Student: A phenylalanine sits on one of this target's helices, near a loop carrying a glutamate. The target is ATP synthase subunit delta from Photobacterium: MSDENSIARPYAKAAFEFAKEHDSLASWSDMLAFASQVIDELQASEVMASVSDKAVWSQIVVDVCGENIDPYFTNFLKILAENDRLFLITDIKASFEEIVASFQRTKLVSVIVAEPLQLSQAENLTKALEAKYQCSIELDIDVNEELMGGMVLKDGETVLDGSIKHAVDSLSSRLHS

The starting design is a 70-residue minibinder: MSEKEVKEKFKRLRKMYKDAKENKRSPEELSKELQELAKEMREEKNELYAFIFAILFKVVLRIIQKREKR

The predicted pose of the binder on its target:
Amino acid sequence: MSDENSIARPYAKAAFEFAKEHDSLASWSDMLAFASQVIDELQASEVMASVSDKAVWSQIVVDVCGENIDPYFTNFLKILAENDRLFLITDIKASFEEIVASFQRTKLVSVIVAEPLQLSQAENLTKALEAKYQCSIELDIDVNEELMGGMVLKDGETVLDGSIKHAVDSLSSRLHS
Amino acid sequence: MSEKEVKEKFKRLRKMYKDAKENKRSPEELSKELQELAKEMREEKNELYAFIFAILFKVVLRIIQKREKR
């Protein structure tokens, strides 16, 4: 991996966070793909080496892309040009796609515990859940002192409930029926 | 050509890119329209417009060629 990949990743992450917030991951992927092909052809033409004005290059890329990009992506291209990073668009695209793929494989698990978890306990829980679901796990931990012990796990549609309170309530219900 | 006429041709090229990517037109149909656009732009004297066209043309040609290999 080159230093270009480490430089591209912050831009890719910023693009990802913006696109995620605006529910536009697919359109940003398409715009990055198109812009990457435009930049590849511009580099093959060798004209970019003869022009030093950053604003000229960002405007050329914007003019070629036209209506295939939106104003937010246009601003992104201008920022890249201002920082001499426009040629990294292909690396940024690759990193963006890796981040999107990782996000789509990440499962959010809510955990409710009677007492705060130590770092080692949270790490062990994460590893166990990663093994069970075979994907990355992000924990959202809340403390509820009303639990008698154990923990409650929620992974969206699936609820795992190990609380002693629940077990006691279940027994109580059966005794009254 | 007028600026309006040239920009309409660029819009056709950009749509051809999308159509090729989305498999909405055959490579043969796209190649025919690409050749027609190239003929129409042959007389363009504005060097910037000719350059923009050349870049778009190559991008579209490349995606058509990827489709033909499938």
């Amino acid at each position: 991996m080159s230093d270009e990949n480490s430089i591209a990743r912050p831009y890719a992450k910023a693009a990802f966070e913006f696109a995620k917030e605006h529910d536009s991951l697919a359109s940003w992927s398409d715009m990055l793909a198109f812009a990457s092909q435009v930049i590849d052809e511009l580099q093959a033409s060798e004209v970019m080496a003869s022009v030093s004005d950053k604003a000229v290059w960002s405007q050329i890329v914007v003019d070629v892309c036209g209506e295939n990009i939106d104003p937010y992506f246009t601003n992104f291209l201008k920022i890249l040009a201002e920082n001499d990073r426009l040629f990294l668009i292909t690396d940024i695209k690759a990193s963006f796609e890796e981040i999107v793929a990782s996000f789509q494989r990440t499962k959010l698990v809510s955990v409710i515990v009677a007492e705060p978890l130590q770092l080692s306990q949270a790490e062990n829980l994460t590893k166990a859940l990663e093994a069970k679901y075979q994907c990355s796990i992000e924990l959202d931990i809340d403390v509820n002192e009303e639990l008698m012990g154990g923990m409650v796990l929620k992974d969206g549609e699936t609820v795992l409930d190990g609380s002693i309170k629940h077990a006691v309530d279940s027994l109580s219900s059966r005794l009254h029926s | 050509m007028s600026e309006k006429e040239v920009k309409e041709k660029f819009k056709r090229l950009r749509k051809m890119y999308k159509d090729a990517k989305e498999n909405k037109r055959s490579p043969e149909e796209l190649s025919k329209e690409l050749q027609e656009l190239a003929k129409e732009m042959r007389e363009e004297k504005n060097e910037l417009y000719a350059f923009i066209f050349a870049i778009l043309f190559k991008v579209v040609l490349r995606i058509i060629q990827k489709r033909e290999k499938r």

How do they meet?

Tutor: The binder's first helix faces that loop and the target's Asp30, Phe34 and Gln37, while its third lies over a largely hydrophobic patch including Leu42, Val47 and Val64. All structures and binding effects here are computed, not measured. Each mutant is compared with the template, the best design so far.

Student: What does R14K do in the binder's first helix?

Tutor: It gives a far poorer predicted binder. Arg14 hydrogen-bonds to the target backbone at Asp63, Val64 and Cys65, lies along the loop and forms a salt bridge with Glu67. Lysine only rests against Asn68. It keeps the charge, but probably cannot replace arginine's broad array of hydrogen-bond donors.

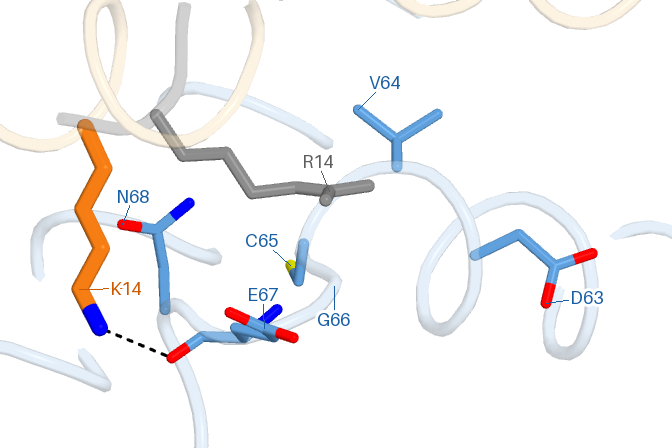
R14K beside target residues Asp63 to Asn68, with the old side chain gray, the new one orange and the target's residues blue. Here and below, any dashes link polar atoms that lie close in one sampled model; the description keeps to bonds found in a majority of the models.

Student: And E22H, further along that helix?

Tutor: The mutant is about as good a predicted binder as the template, which stays. Glu22 has no lasting contact, and histidine only grazes the target's Asp30.

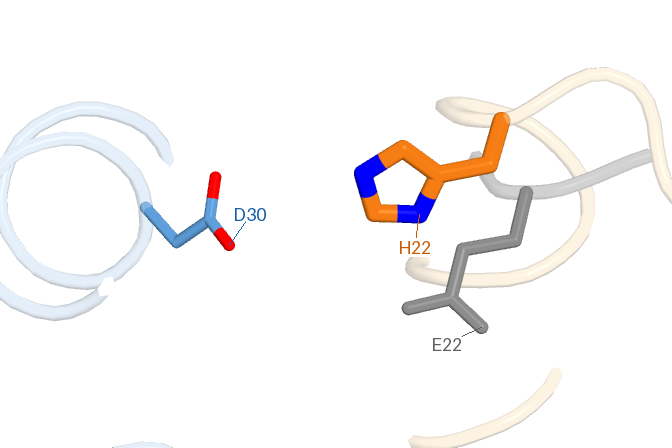
E22H near the target's Asp30.

Student: What about R14A?

Tutor: That is a much poorer predicted binder. Alanine has neither the reach nor the donors for arginine's bonds to the target, and the binder can no longer be placed reliably.

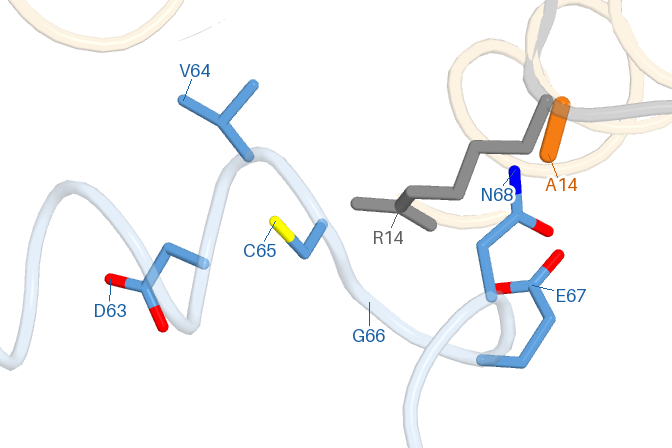
R14A, laid onto the template's pose, beside target residues Asp63 to Asn68.

Student: And R14L?

Tutor: Again a far poorer predicted binder, with an uncertain placement. Leucine offers bulk but no side-chain hydrogen bonds. Together, these swaps suggest that the site needs arginine's guanidinium group.

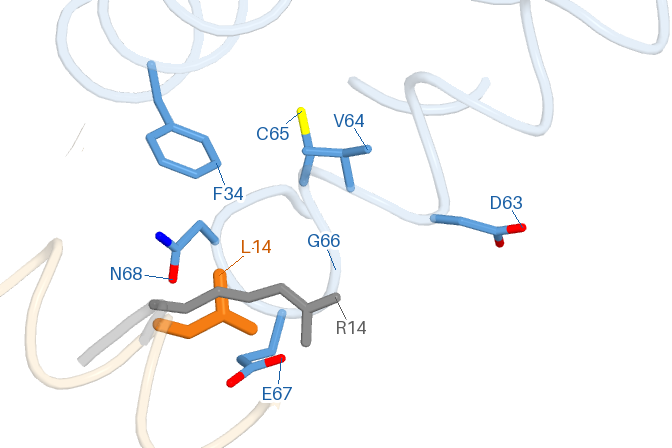
R14L, laid onto the template's pose, with the target's Phe34 and Asp63 to Asn68.

Student: How does I55V fare in the third helix?

Tutor: It makes a better predicted binder and becomes the template. Isoleucine touches the target's Glu41, Leu42 and Val64; valine keeps the hydrophobic pair and leaves Glu41. The smaller side chain may fit more comfortably beside that charged residue.

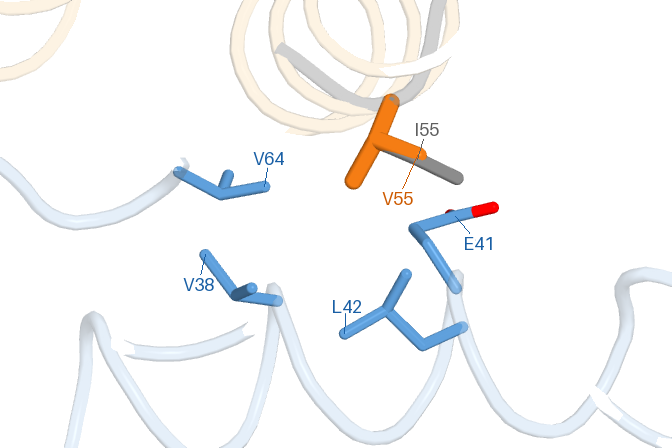
I55V among the target's Val38, Glu41, Leu42 and Val64.

Student: What comes of Y17W in the first helix?

Tutor: A far poorer predicted binder. Tyr17 rests on the target's Phe34 and hydrogen-bonds to Gln37. Tryptophan touches Ala33 and Phe34 but loses that bond. The binder moves, and Arg14 loses its backbone bonds to Asp63 and Val64. In this setting, the larger ring seems to unseat the helix.

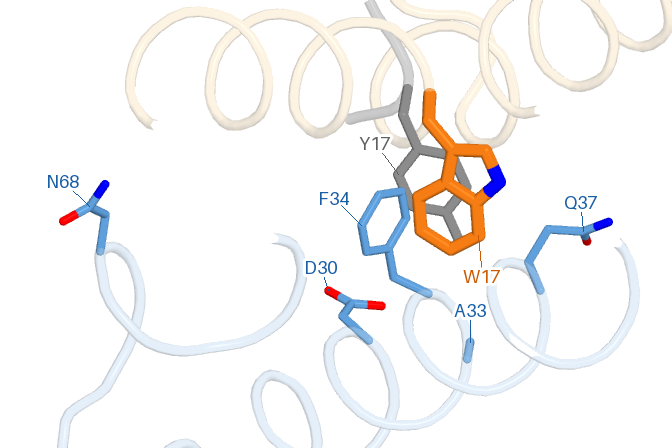
Y17W near the target's Asp30, Ala33, Phe34 and Gln37.

Student: And E22H, now with Val55 present?

Tutor: This time it is a better predicted binder, and the new template. Where glutamate had no lasting partner, His22 hydrogen-bonds to the target's Asp30, although the binder's Lys21 gives up its salt bridge there. Removing a negative charge near an aspartate may help too. The contacts don't explain why the swap pays off only now.

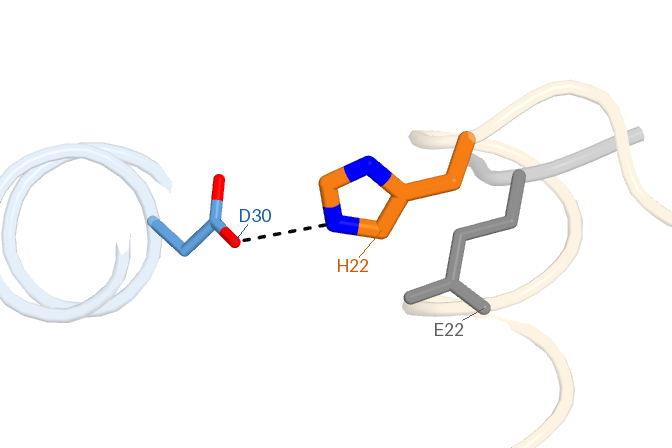
E22H beside the target's Asp30.

Student: What happens with K18M?

Tutor: The result is a much poorer predicted binder. Lys18 lies against the target's Asn68, whereas methionine meets Asp30. The binder settles differently, and Arg14 loses its hold on Cys65 and Gly66. Lysine's charge may help position the helix on this acidic surface.

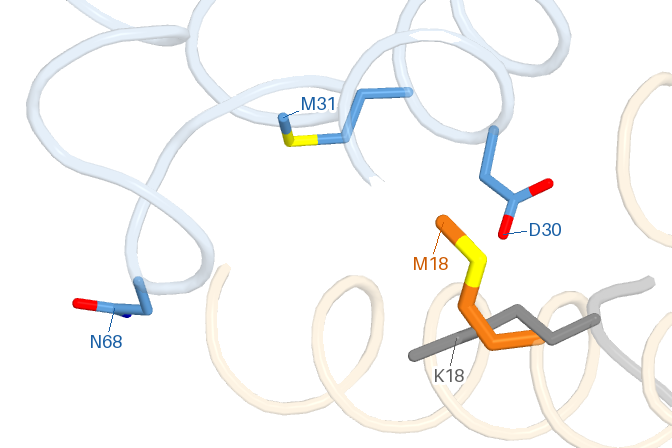
K18M with the target's Asp30, Met31 and Asn68.

Student: And K11R?

Tutor: It is neither a better nor a poorer predicted binder, so the template stands. Both long, positive side chains lean on the target's Glu67.

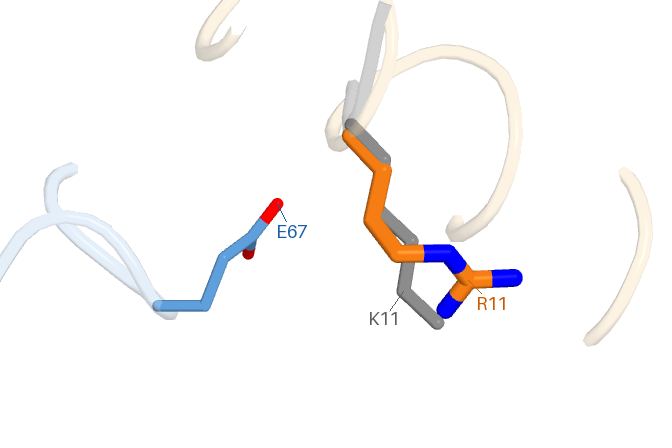
K11R beside the target's Glu67.

Student: What about K66Y, late in the third helix?

Tutor: Predicted binding is essentially unchanged, and the swap is not kept. Neither side chain holds on to the target. The binder's Arg62 loses its salt bridge with the target's Glu41, apparently at little cost.

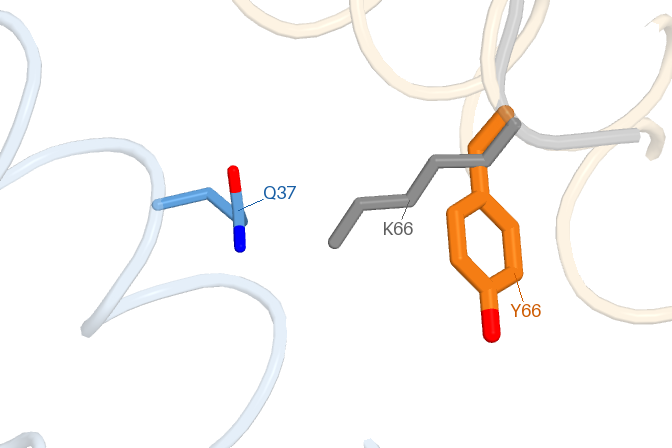
K66Y, shown with the target's Gln37.

Student: What do K11A, Y17W and F51L do together?

Tutor: They yield a better predicted binder, and all three enter the template. Ala11 just brushes the target's Glu67, where lysine rested. Trp17 keeps tyrosine's contact with Phe34, adds Asp30 and Ala33, and hydrogen-bonds to Gln37. In the third helix, Leu51 retains Leu42 and Val47 but gives up phenylalanine's contacts with Ser45 and Met48. Meanwhile, the binder's Val55 reaches the target's Val38, and Arg62 switches its salt bridge from Glu41 to Asp40.

No single swap can take the credit. Since Y17W alone hurt an earlier template, tryptophan's fit seems to depend on the rest of the binder.

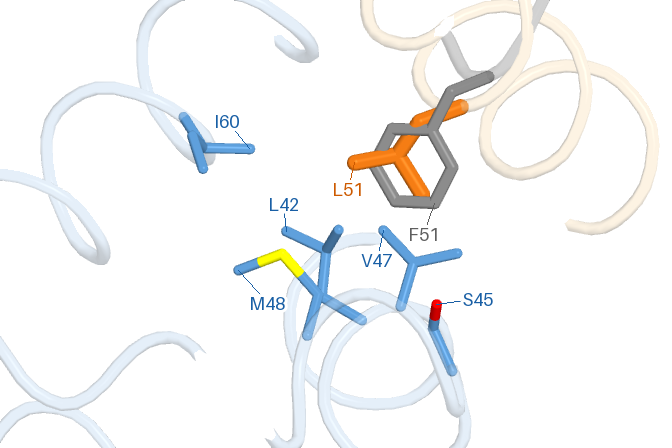
F51L, one of the combined swaps, among the target's Leu42, Ser45, Val47, Met48 and Ile60.

Student: From there, what does W17I do?

Tutor: It produces a far poorer predicted binder, with no dependable placement. Isoleucine probably cannot cover the target's Asp30, Ala33 and Phe34 as the flat ring does, and its side chain cannot hydrogen-bond to Gln37.

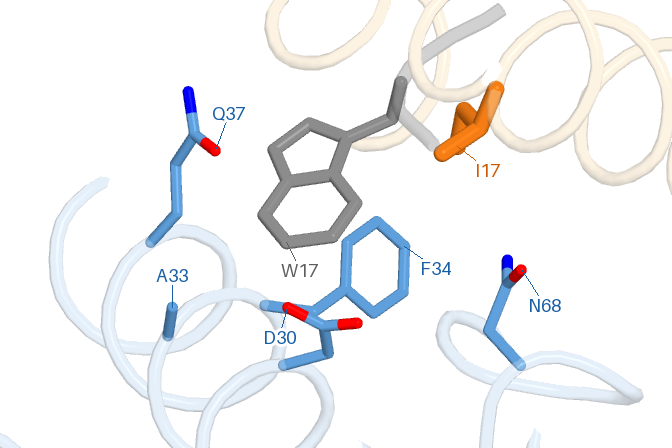
W17I near the target's Asp30, Ala33, Phe34 and Gln37.

Student: And L51D?

Tutor: This mutant is a much poorer predicted binder. Leucine sits against the target's Leu42 and Val47; aspartate keeps only Val47. The binder slides, and Arg14 loses bonds to Cys65 and Asn68. Burying a charge is probably costly in a patch that accepts both phenylalanine and leucine.

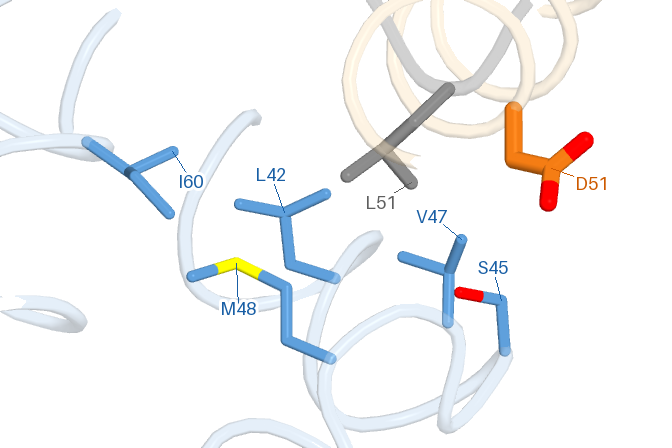
L51D among the target's Leu42, Ser45, Val47, Met48 and Ile60.

Student: How about V59W in the same helix?

Tutor: Tryptophan there makes a far poorer predicted binder. Val59 nestles against the target's Phe34, Gln37 and Val38; tryptophan trades Val38 for Glu41. The binder is displaced, and Arg14 loses its backbone bonds to Asp63, Val64 and Cys65. The ring is likely too large for the space.

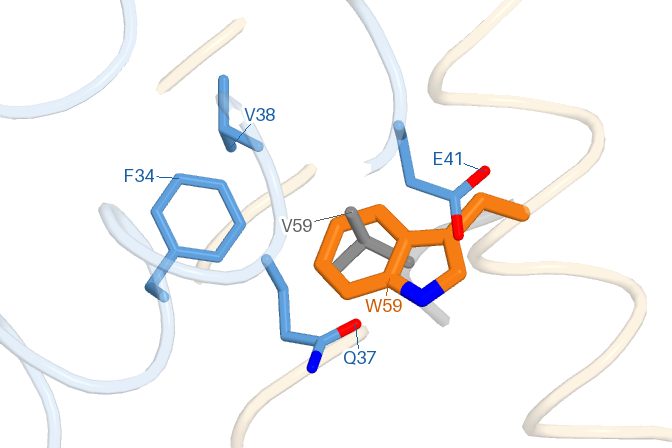
V59W among the target's Phe34, Gln37, Val38 and Glu41.

Student: What does K18Q give?

Tutor: A much poorer predicted binder. Glutamine leaves lysine's place against the target's Asn68 and only skims Asp30. The binder repositions, breaking Arg14's bonds to Asp63 and Cys65. Polar and nonpolar neutral replacements both do badly, which points to the charge, though lysine shows no salt bridge.

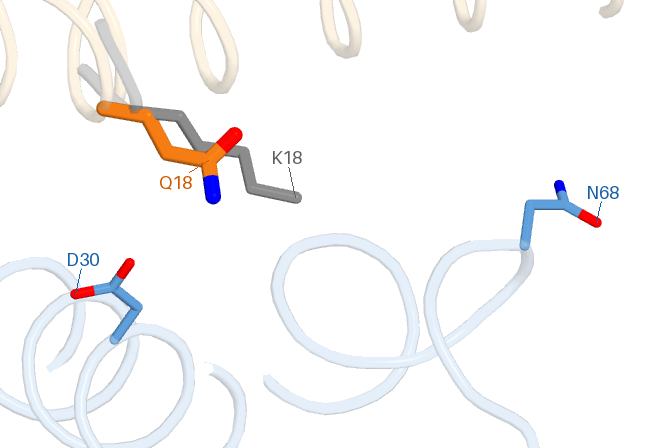
K18Q with the target's Asp30 and Asn68.

Student: Which design comes out best overall?

Tutor: The one carrying K11A, Y17W, E22H, F51L and I55V, a far better predicted binder than the start, with a confidently modelled interface: MSEKEVKEKFARLRKMWKDAKHNKRSPEELSKELQELAKEMREEKNELYALIFAVLFKVVLRIIQKREKR

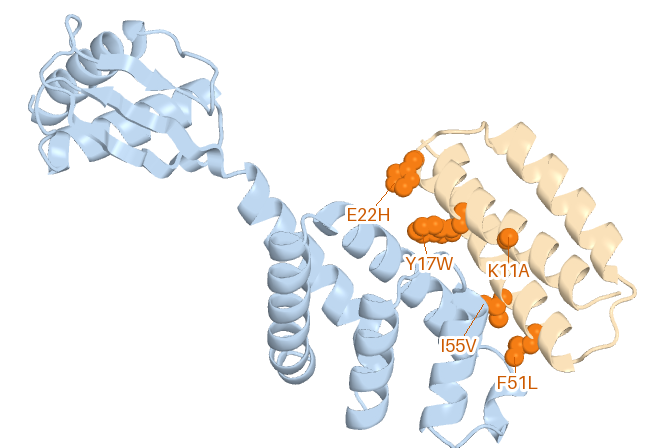
The final complex, with the target pale blue, the binder pale orange and the side chains that differ from the start as orange spheres.

Student: So what does this target want from a binder?

Tutor: In the first helix, the predictions favor Arg14 bonded to the target backbone from Asp63 to Cys65 and paired with Glu67, with Lys18 beside Asn68. Position 17 suits an aromatic ring that covers Phe34 and hydrogen-bonds to Gln37: tyrosine, or tryptophan in the right setting. His22 can help at Asp30, while positions 11 and 66 seem tolerant.

In the third helix, they favor a hydrophobic residue at 51 against Leu42 and Val47, and compact valines at 55 and 59, with Ile52 and Leu56 covering the target's Val64. Avoid replacing Arg14, neutralizing Lys18, losing the ring at 17, putting an acid at 51 or crowding 59.